Redesigning a minibinder against an ArsR family regulator

The target was an ArsR family transcriptional regulator from Anaerolinea, or possibly one domain of it. Its binding site was a mainly helical surface bordered by short strands and loops. The binder had 89 residues and four helices.

Target sequence: MRTKKVKEESIFETQAGVFKLLAHPARLKILALLREGEECVCHMEAMLGYRQAYLSQQLALLREAGVLEMRREGWNVYYRVARPEVYAIIDAAHSVGGSLDDLRRWEEKKKTCECPKCCRARGETPSGEETPLTLAE

Starting binder: EYDYYDSEFMEELINDAYDEVIDALRRERVRVPRQDVADGVNDVIRERYRAVVAEGLGPEALAARELARRVRRALPRLVRRLRRAAAAR

Backbone model:
Amino acid sequence: MRTKKVKEESIFETQAGVFKLLAHPARLKILALLREGEECVCHMEAMLGYRQAYLSQQLALLREAGVLEMRREGWNVYYRVARPEVYAIIDAAHSVGGSLDDLRRWEEKKKTCECPKCCRARGETPSGEETPLTLAE
Amino acid sequence: EYDYYDSEFMEELINDAYDEVIDALRRERVRVPRQDVADGVNDVIRERYRAVVAEGLGPEALAARELARRVRRALPRLVRRLRRAAAAR
């Protein structure tokens, strides 16, 4: 009896843990940004507007849950999705209660990011890549 | 488990602690990756959060204030640890 009760509670606690992991806008934005591939933390910081320490804590929560994987390359840290199954949950939730206009506006903002990585992905010259004068680029 | 980590209070605490450590390292001219500072701050906060929860402190506002106090008191030790790690290179 006790063993069966402990096993049953673990099943539903595990499921509830998955929903709790996804029940935060910062984590959902991170996952949306990573849908099409690996990203460095500096790019995610630029796109999402979170400070690096806060962003890193949110990324760590997702990594510790096994949803993200991390790698270092020099001083840069990159994340990618290890369990893409979470997108089926997120997409289903969007179908139930999402706003398509709000999602479309957010996606359009991502397309206009001017960091060098985003410009290269679109085949464009990054606006800050030129030259020696310092500038404000 | 995620109760405090999803609050605006926690976001502010994390960012304030990070800024304080960065400022101290800058004054000492220590160069470390920003990620190492962020990881250290998050570890300090996690340790103190678990302690505050285990002690069952009273009203949530009092527990939050105590957490912030403990975190800030731990930051000088974190700065020394990061300085030692940088010097070992």
């Amino acid at each position: 009896m006790r063993t069966k009760k402990v096993k049953e509670e673990s099943i539903f606690e595990t499921q509830a843990g998955v929903f709790k992991l996804l029940a935060h806008p910062a984590r959902l934005k991170i996952l949306a940004l990573l849908r099409e591939g690996e990203e460095c933390v500096c790019h995610m910081e630029a796109m999402l507007g979170y400070r690096q320490a806060y962003l890193s804590q949110q990324l760590a929560l997702l990594r510790e849950a096994g949803v993200l994987e991390m790698r270092r390359e020099g001083w840069n840290v990159y994340y990618r999705v290890a369990r893409p199954e979470v997108y089926a949950i997120i997409d289903a939730a969007h179908s139930v209660g999402g706003s398509l206009d709000d999602l479309r506006r957010w996606e359009e903002k991502k397309k206009t990011c001017e960091c060098p990585k985003c410009c290269r992905a679109r085949g464009e010259t990054p606006s800050g890549e030129e030259t020696p004068l310092t500038l404000a680029e | 488990e995620y109760d405090y980590y999803d609050s605006e209070f926690m976001e502010e605490l994390i960012n304030d602690a990070y800024d304080e450590v960065i400022d101290a390292l800058r004054r000492e001219r220590v160069r470390v990756p920003r990620q190492d500072v962020a990881d250290g701050v998050n570890d300090v906060i996690r340790e103190r959060y678990r302690a505050v929860v285990a002690e069952g402190l009273g009203p949530e506002a009092l527990a939050a204030r105590e957490l912030a106090r403990r975190v800030r008191r731990a930051l000088p030790r974190l700065v020394r640890r990061l300085r030692r790690a940088a010097a070992a290179r």

All structures and binding outcomes here were computed, and none was measured.

At the start, the binder's first helix lay near target Leu21 and Arg27, its second along target Arg51 to Gln57, and its third near target Glu45, Gln52 and Arg72. Each round made several mutations in the current lead, the best design so far, and was compared with it.

In round 1, with p.Glu11Ile and p.Arg34Lys introduced, predicted affinity fell. Binder Ile11 still rested on target Tyr54, but Lys34 lost the arginine's salt bridge to target Glu45 and hydrogen bond to Gln52. Lysine keeps the charge without arginine's broad, multi-donor tip, which may explain the drop, although binder Asp6 also lost its salt bridge to target Arg27. The starting design stayed the lead.

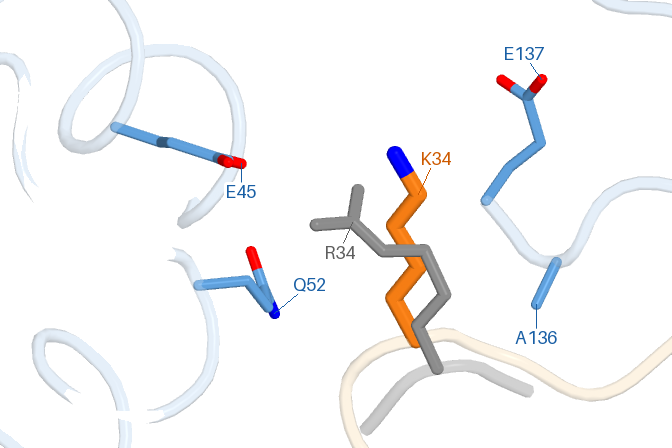
p.Arg34Lys near target Glu45 and Gln52, with the old side chain gray, the new one orange and target residues blue. Only one of the repeated predictions is pictured each time, with dashes for its possible hydrogen bonds; some don't hold up in repeat predictions, and the text doesn't count them.

Round 2 applied p.Ile14Asn and p.Asn15Asp, yielding a binder predicted to be looser. Binder Ile14 had nestled against target Ala53, Tyr54 and Gln57, and Asn15 against target Arg51. The variant could not be placed reliably, so its contacts were unknown, but a polar amide may be a poor substitute for isoleucine's hydrocarbon. The pair was dropped.

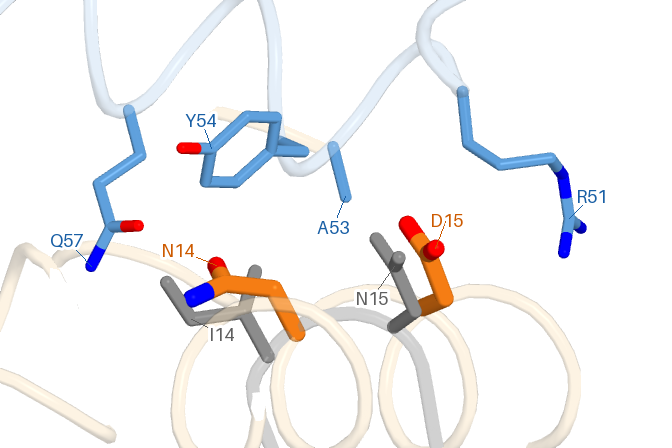
p.Ile14Asn and p.Asn15Asp beside target Arg51, Ala53, Tyr54 and Gln57.

For round 3, p.Ile14Lys with p.Asn15Asp, the prediction was a steep decline from the current lead. Again no dependable pose emerged. Lysine would bring a long, charged chain against target Ala53 and Tyr54, plausibly an even poorer fit than asparagine. Neither mutation was kept.

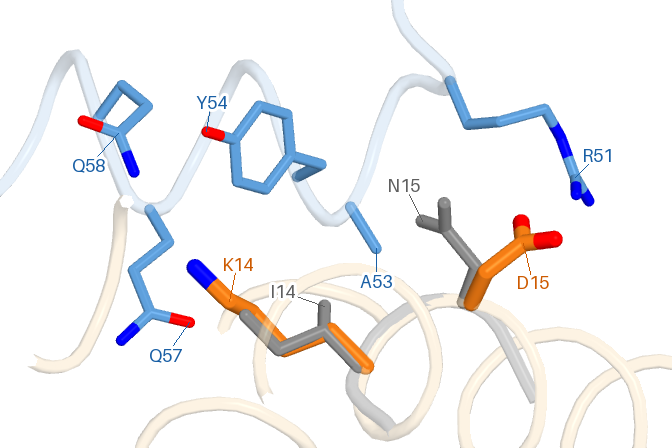
p.Ile14Lys and p.Asn15Asp, overlaid on the earlier pose, near target Arg51, Ala53 and Tyr54.

In round 4, p.Glu11Arg, p.Asn15Asp and p.Arg26Lys together favored predicted binding. Binder Arg11 reached target Tyr50 as well as Tyr54; arginine's flat, charged end often suits aromatic rings. Asp15 set a negative charge beside target Arg51, and Lys26 picked up target Ala136. All three entered the lead. Asp15's presence here suggested that position 14 had been the trouble in the previous two rounds.

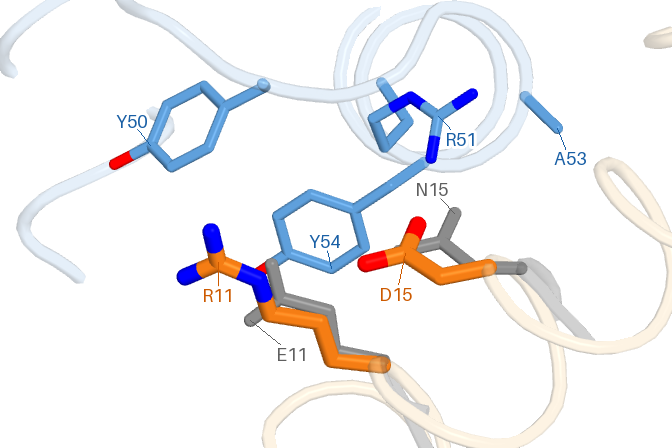
p.Asn15Asp and p.Glu11Arg beside target Tyr50, Arg51 and Tyr54.

Round 5 placed p.Asp6Leu, p.Arg11Glu and p.Leu25Ile in the current lead and shifted predicted binding very unfavorably. Binder Leu6 gave up the aspartate's contact with target His24 and salt bridge to Arg27, Glu11 no longer reached target Tyr50, and Ile25 left target Ala136. Binder Tyr2 also came away from target Lys20, Leu21 and Leu61, suggesting that the first helix had loosened. The set was rejected.

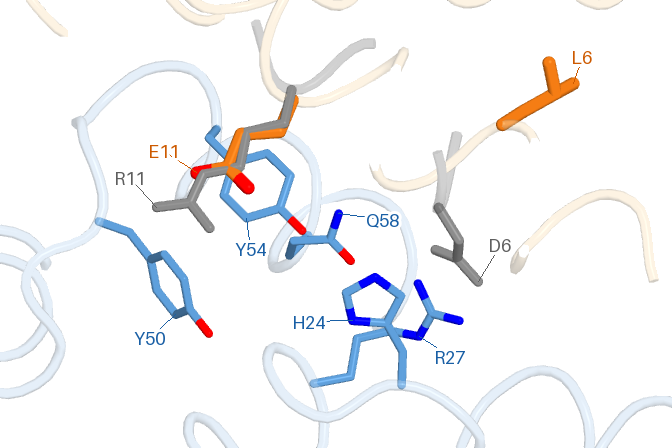
p.Arg11Glu and p.Asp6Leu with target His24, Arg27, Tyr50 and Tyr54.

Round 6 swapped in p.Arg31Val, p.Pro33Val and p.Ala38Tyr, and the binder ended up far weaker in the prediction, with no trustworthy pose. Binder Arg31 had only grazed the target, whereas Pro33 had leaned on target Trp75 and Ala38 on Gln52 and Ala53. Tyrosine may have been too bulky for alanine's space, or losing proline may have relaxed the loop. The lead stood.

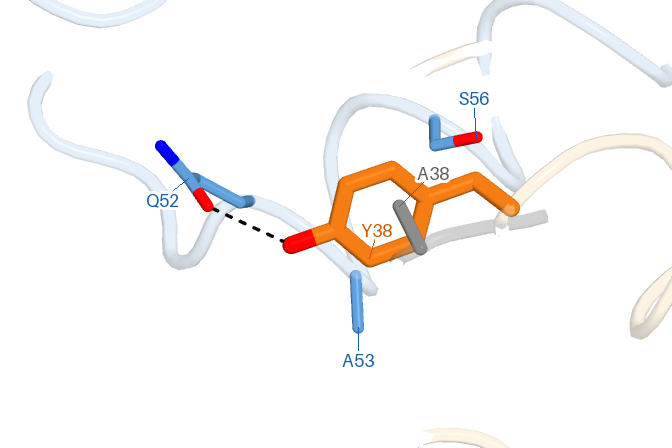
p.Ala38Tyr beside target Gln52, Ala53 and Ser56.

With p.Asp6Glu and p.Arg34His introduced in round 7, predicted affinity dropped. Binder Glu6 preserved the salt bridge to target Arg27 and hydrogen-bonded to His24. Binder His34, shorter than arginine and usually neutral, abandoned target Glu45 and Gln52 for Leu135 and Ala136. That made position 34 the likelier cause. Both mutations were discarded.

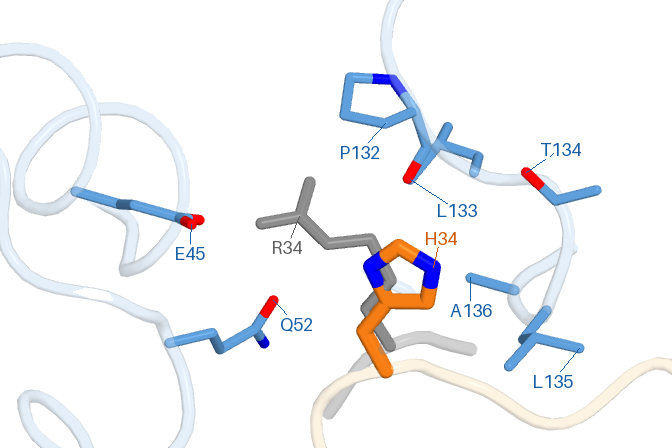
p.Arg34His with target Glu45, Gln52, Leu135 and Ala136.

Round 8 applied p.Lys26Arg, p.Arg29Phe and p.Asn42Gly, giving a looser predicted binder. Binder Arg26 hydrogen-bonded to the backbone of target Leu135, while Phe29, replacing a marginal contact, found no steady partner. Binder Asn42 had bonded to the backbone of target Ala53 and rested on Gln57; glycine merely brushed Gln57. Losing that amide, and perhaps some helix stability, probably outweighed the new bond. The lead was unchanged.

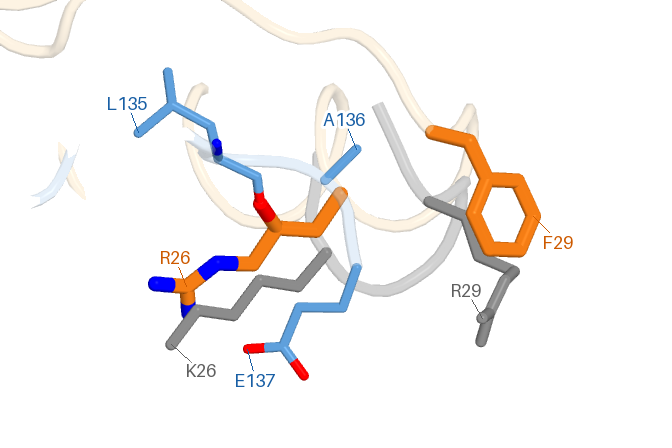
p.Lys26Arg and p.Arg29Phe near target Leu135, Ala136 and Glu137.

For round 9, p.Asp6Asn, p.Tyr18Arg and p.Lys26Tyr, the prediction was a large decline, without a reliable pose. Binder Asn6 lacked the charge to pair with target Arg27, and Arg18 replaced a ring on target Ala53 with a positive charge near Arg51. Either could have hurt, as could replacing Lys26 beside target Ala136. None was retained.

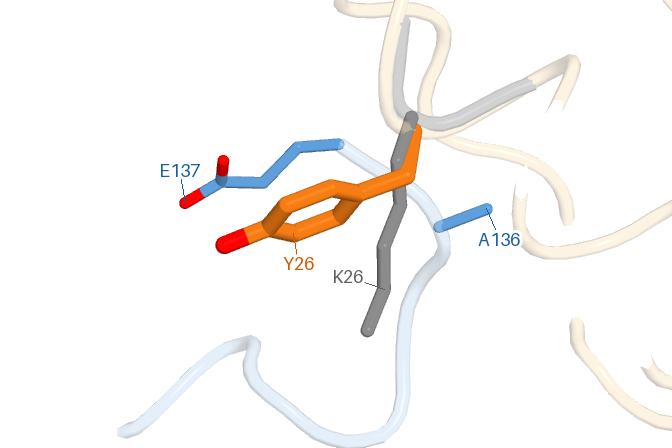
p.Lys26Tyr, overlaid on the earlier pose, near target Ala136 and Glu137.

In round 10, p.Tyr2Gln and p.Asp6Leu disfavored predicted binding. The binder's Tyr2 ring had covered target Lys20, Leu21 and Leu61, but glutamine scarcely reached Lys20. Binder Leu6 touched target His24 yet could not pair with Arg27. The first helix thus lost both hydrophobic and electrostatic contact, and the variant was set aside.

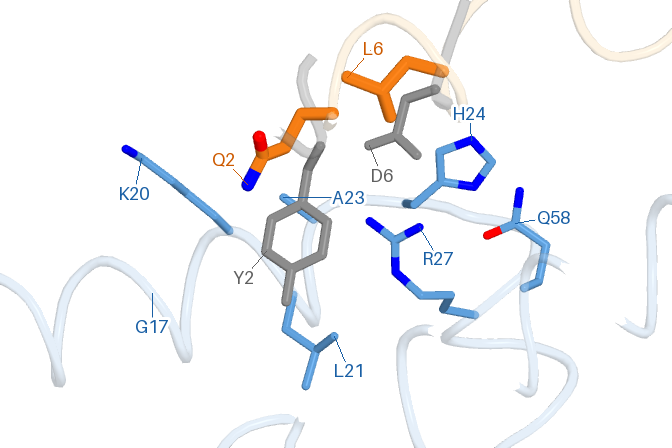
p.Asp6Leu and p.Tyr2Gln with target Lys20, Leu21, His24 and Arg27.

Round 11 placed p.Ile14Thr, p.Tyr18Trp and p.Val32Phe in the current lead and shifted predicted binding favorably. Binder Thr14 stayed against target Ala53 and Tyr54 and added a hydrogen bond to Gln57. Unlike asparagine or lysine, threonine keeps isoleucine's branched shape, which may be why this polar residue fitted. The larger ring of binder Trp18 spread from target Ala53 onto Arg51 and Gln52, while Phe32 only skimmed target Trp75. Binder Asp15 also gained a salt bridge to target Arg51. All three were carried forward, their separate contributions unknown.

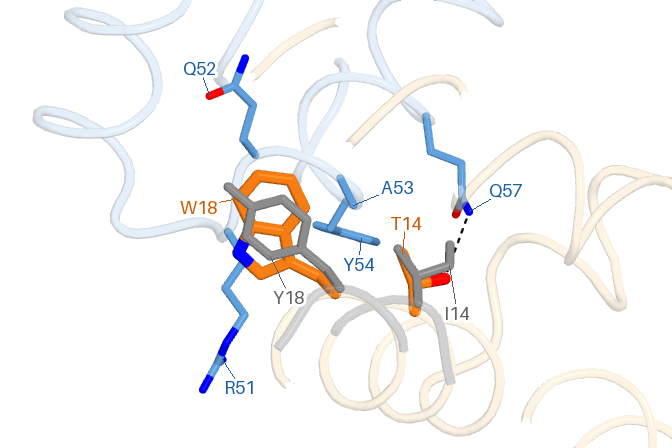
p.Ile14Thr and p.Tyr18Trp against target Arg51, Gln52, Ala53, Tyr54 and Gln57.

Round 12 swapped in p.Arg11Ala, p.Lys26Arg and p.Pro59Gly, leaving a much weaker predicted binder. Binder Ala11 was too short for target Tyr50, and Thr14 slipped off target Tyr54 and Trp18 off Arg51. A new salt bridge from binder Arg26 to target Glu137 apparently could not compensate. Position 59 had no steady target contact either way. The lead stayed.

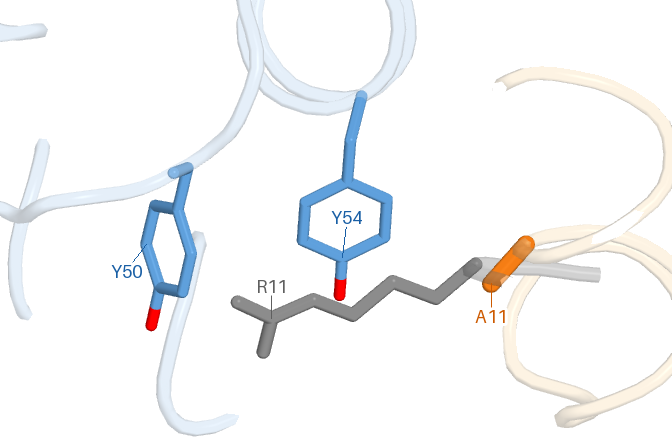
p.Arg11Ala beside target Tyr50 and Tyr54.

With p.Glu28Arg, p.Ala68Glu and p.Arg73Ala introduced in round 13, predicted affinity held about steady. None of these binder positions had a lasting target contact before or after, which probably explains why their charge changes were tolerated. They were not adopted.

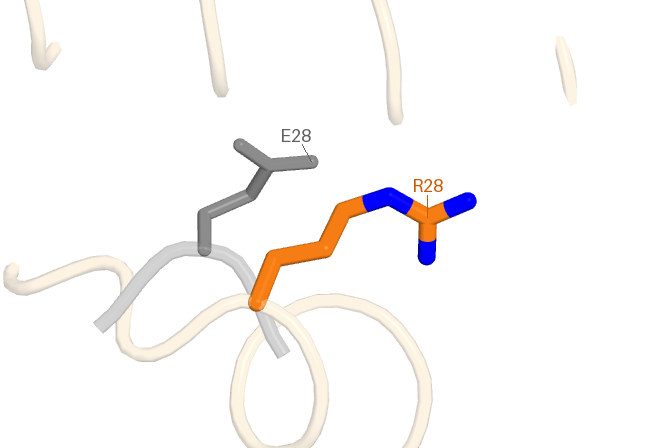
p.Glu28Arg, with no target residue close enough to draw.

Round 14 applied p.Asp15Trp and p.Arg31Ile, yielding a far looser predicted binder that could not be positioned with confidence. Tryptophan removed the charge with which binder Asp15 had paired with target Arg51 and added considerable bulk. That seemed the likelier problem, although binder Arg31 had also been touching target Leu135. Both were dropped.

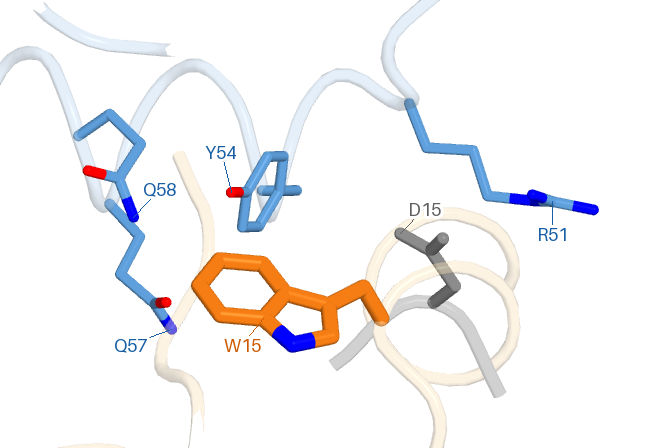
p.Asp15Trp, overlaid on the earlier pose, near target Arg51 and Tyr54.

For round 15, p.Asp6Leu with p.Trp18Phe, the prediction was a sharp decline, again with an uncertain pose. Leucine could not reproduce binder Asp6's salt bridge to target Arg27, and phenylalanine offered less surface than Trp18 had laid across target Arg51, Gln52 and Ala53. Two parts of the interface may have weakened at once. Neither change was kept.

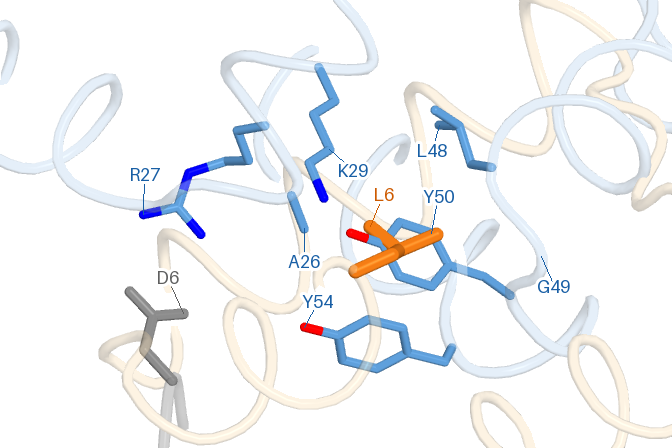
p.Asp6Leu, overlaid on the earlier pose, with target Arg27, Tyr50 and Tyr54.

In round 16, p.Asp6Thr, p.Arg11Lys and p.Asp15Ser strongly disfavored predicted binding, and no credible pose resulted. The binder lost the acids that had paired with target Arg27 and Arg51, along with the arginine lying on target Tyr50 and Tyr54. Hydroxyls can donate and accept hydrogen bonds but cannot form salt bridges, a plausible reason for the fall. The set was discarded.

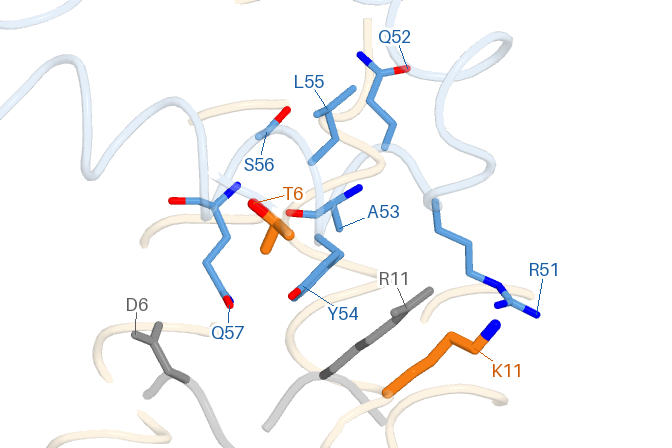
p.Asp6Thr and p.Arg11Lys, overlaid on the earlier pose, with target Arg51, Tyr54 and Gln57.

Round 17 placed p.Tyr5Phe, p.Trp18His and p.Arg34Tyr in the current lead and shifted predicted binding steeply downward. Binder Phe5 still touched target Gln57 and Leu61 but lost the hydrogen bond to Gln57. The smaller His18 fell short of target Arg51, which also lost its salt bridge to binder Asp15. Binder Tyr34 lay on target Gln52 without arginine's bonds to it or to Glu45. The losses spanned three helices, so no single cause stood out, and the lead remained.

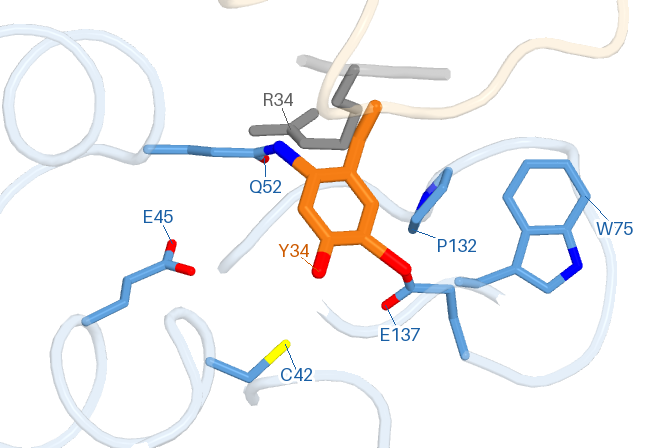
p.Arg34Tyr with target Glu45, Gln52 and Trp75.

Round 18 swapped in p.Arg11Lys and p.Asp19Asn, and the binder ended up far weaker in the prediction, its pose unresolved. Both changes look conservative. Yet binder Asn19 could not keep the aspartate's salt bridge to target Arg51, and Lys11 lacked the flat group that probably suited target Tyr50 and Tyr54. Both were rejected.

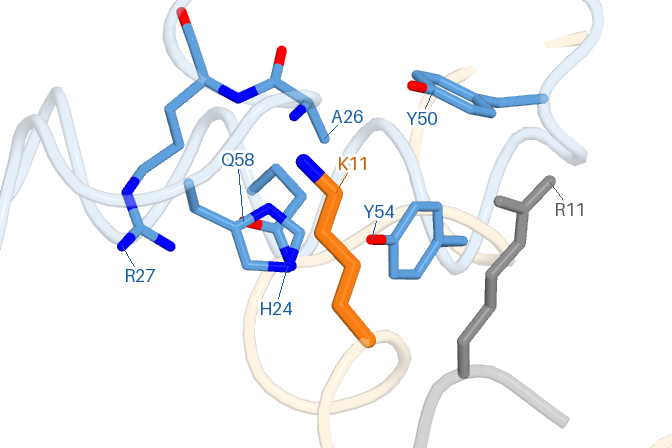
p.Arg11Lys, overlaid on the earlier pose, with target Tyr50 and Tyr54.

With p.Pro59Gly and p.Pro76Ala introduced in round 19, predicted affinity rose. Neither binder position had a steady target contact before or after, so local contacts did not explain the gain. Removing proline from the fourth helix may have steadied the fold. Elsewhere, binder Tyr2 gained a hydrogen bond to the backbone of target Leu21, and binder Tyr4 and Thr14 settled against target Gln57. Both mutations were kept, and since Gly59 had also appeared in round 12, it was probably not the cause of that decline.

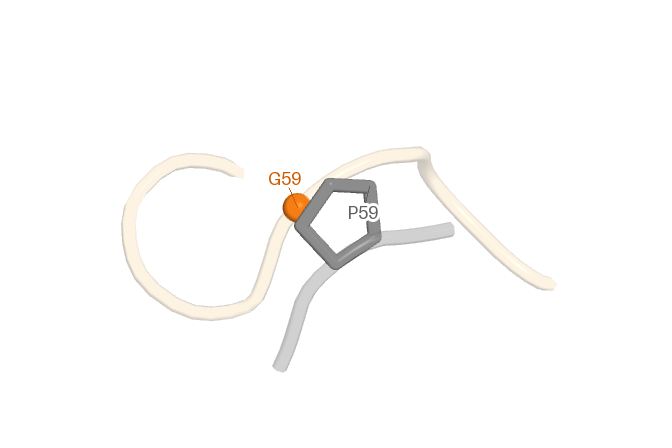
p.Pro59Gly, with no target residue close enough to draw.

The round 19 design was the best overall, with a confidently modelled interface and far better predicted binding than the start. It carried p.Glu11Arg, p.Ile14Thr, p.Asn15Asp, p.Tyr18Trp, p.Arg26Lys, p.Val32Phe, p.Pro59Gly and p.Pro76Ala.

Final binder: EYDYYDSEFMRELTDDAWDEVIDALKRERVRFPRQDVADGVNDVIRERYRAVVAEGLGGEALAARELARRVRRALARLVRRLRRAAAAR

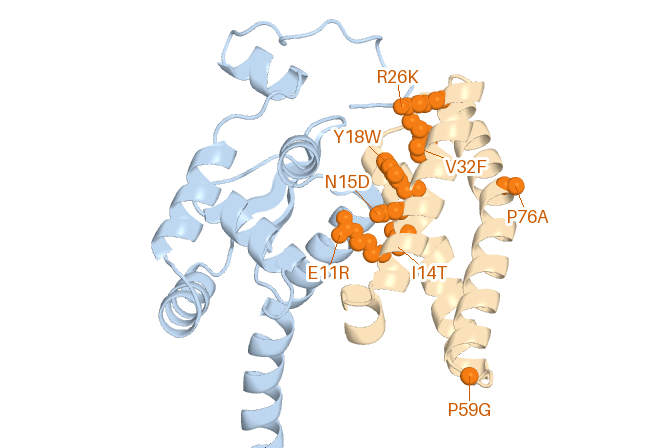
The final complex, with the target pale blue, the binder pale orange and side chains that differ from the start as orange spheres.

Because mutations always came in groups, each preference is an inference. Along target Tyr50 to Gln57, the predictions favored arginine at binder position 11 against the two tyrosines, compact, branched threonine at 14, tryptophan at 18, and aspartates at 15 and 19 facing target Arg51. On the first helix, they favored binder Tyr2 and Tyr5 near target Leu61, with an acid at 6 for target Arg27. Around the third helix, they favored keeping binder Arg34 for target Glu45 and Gln52, Pro33 against target Trp75, a small residue at 38, and Asn42 for target Ala53 and Gln57. Binder Gln35 and Asp36 also reached the target, at Ser56 and Arg72, but were never varied.

The predictions argued against neutralizing the acids at binder positions 6, 15 and 19, replacing Arg11 or Arg34 even with lysine, putting asparagine or lysine at 14, shrinking Trp18, or adding bulk at 38. On this target they favored paired charges around a closely fitted helical patch, where keeping a side chain's charge without its shape, or its shape without its charge, seemed not to be enough.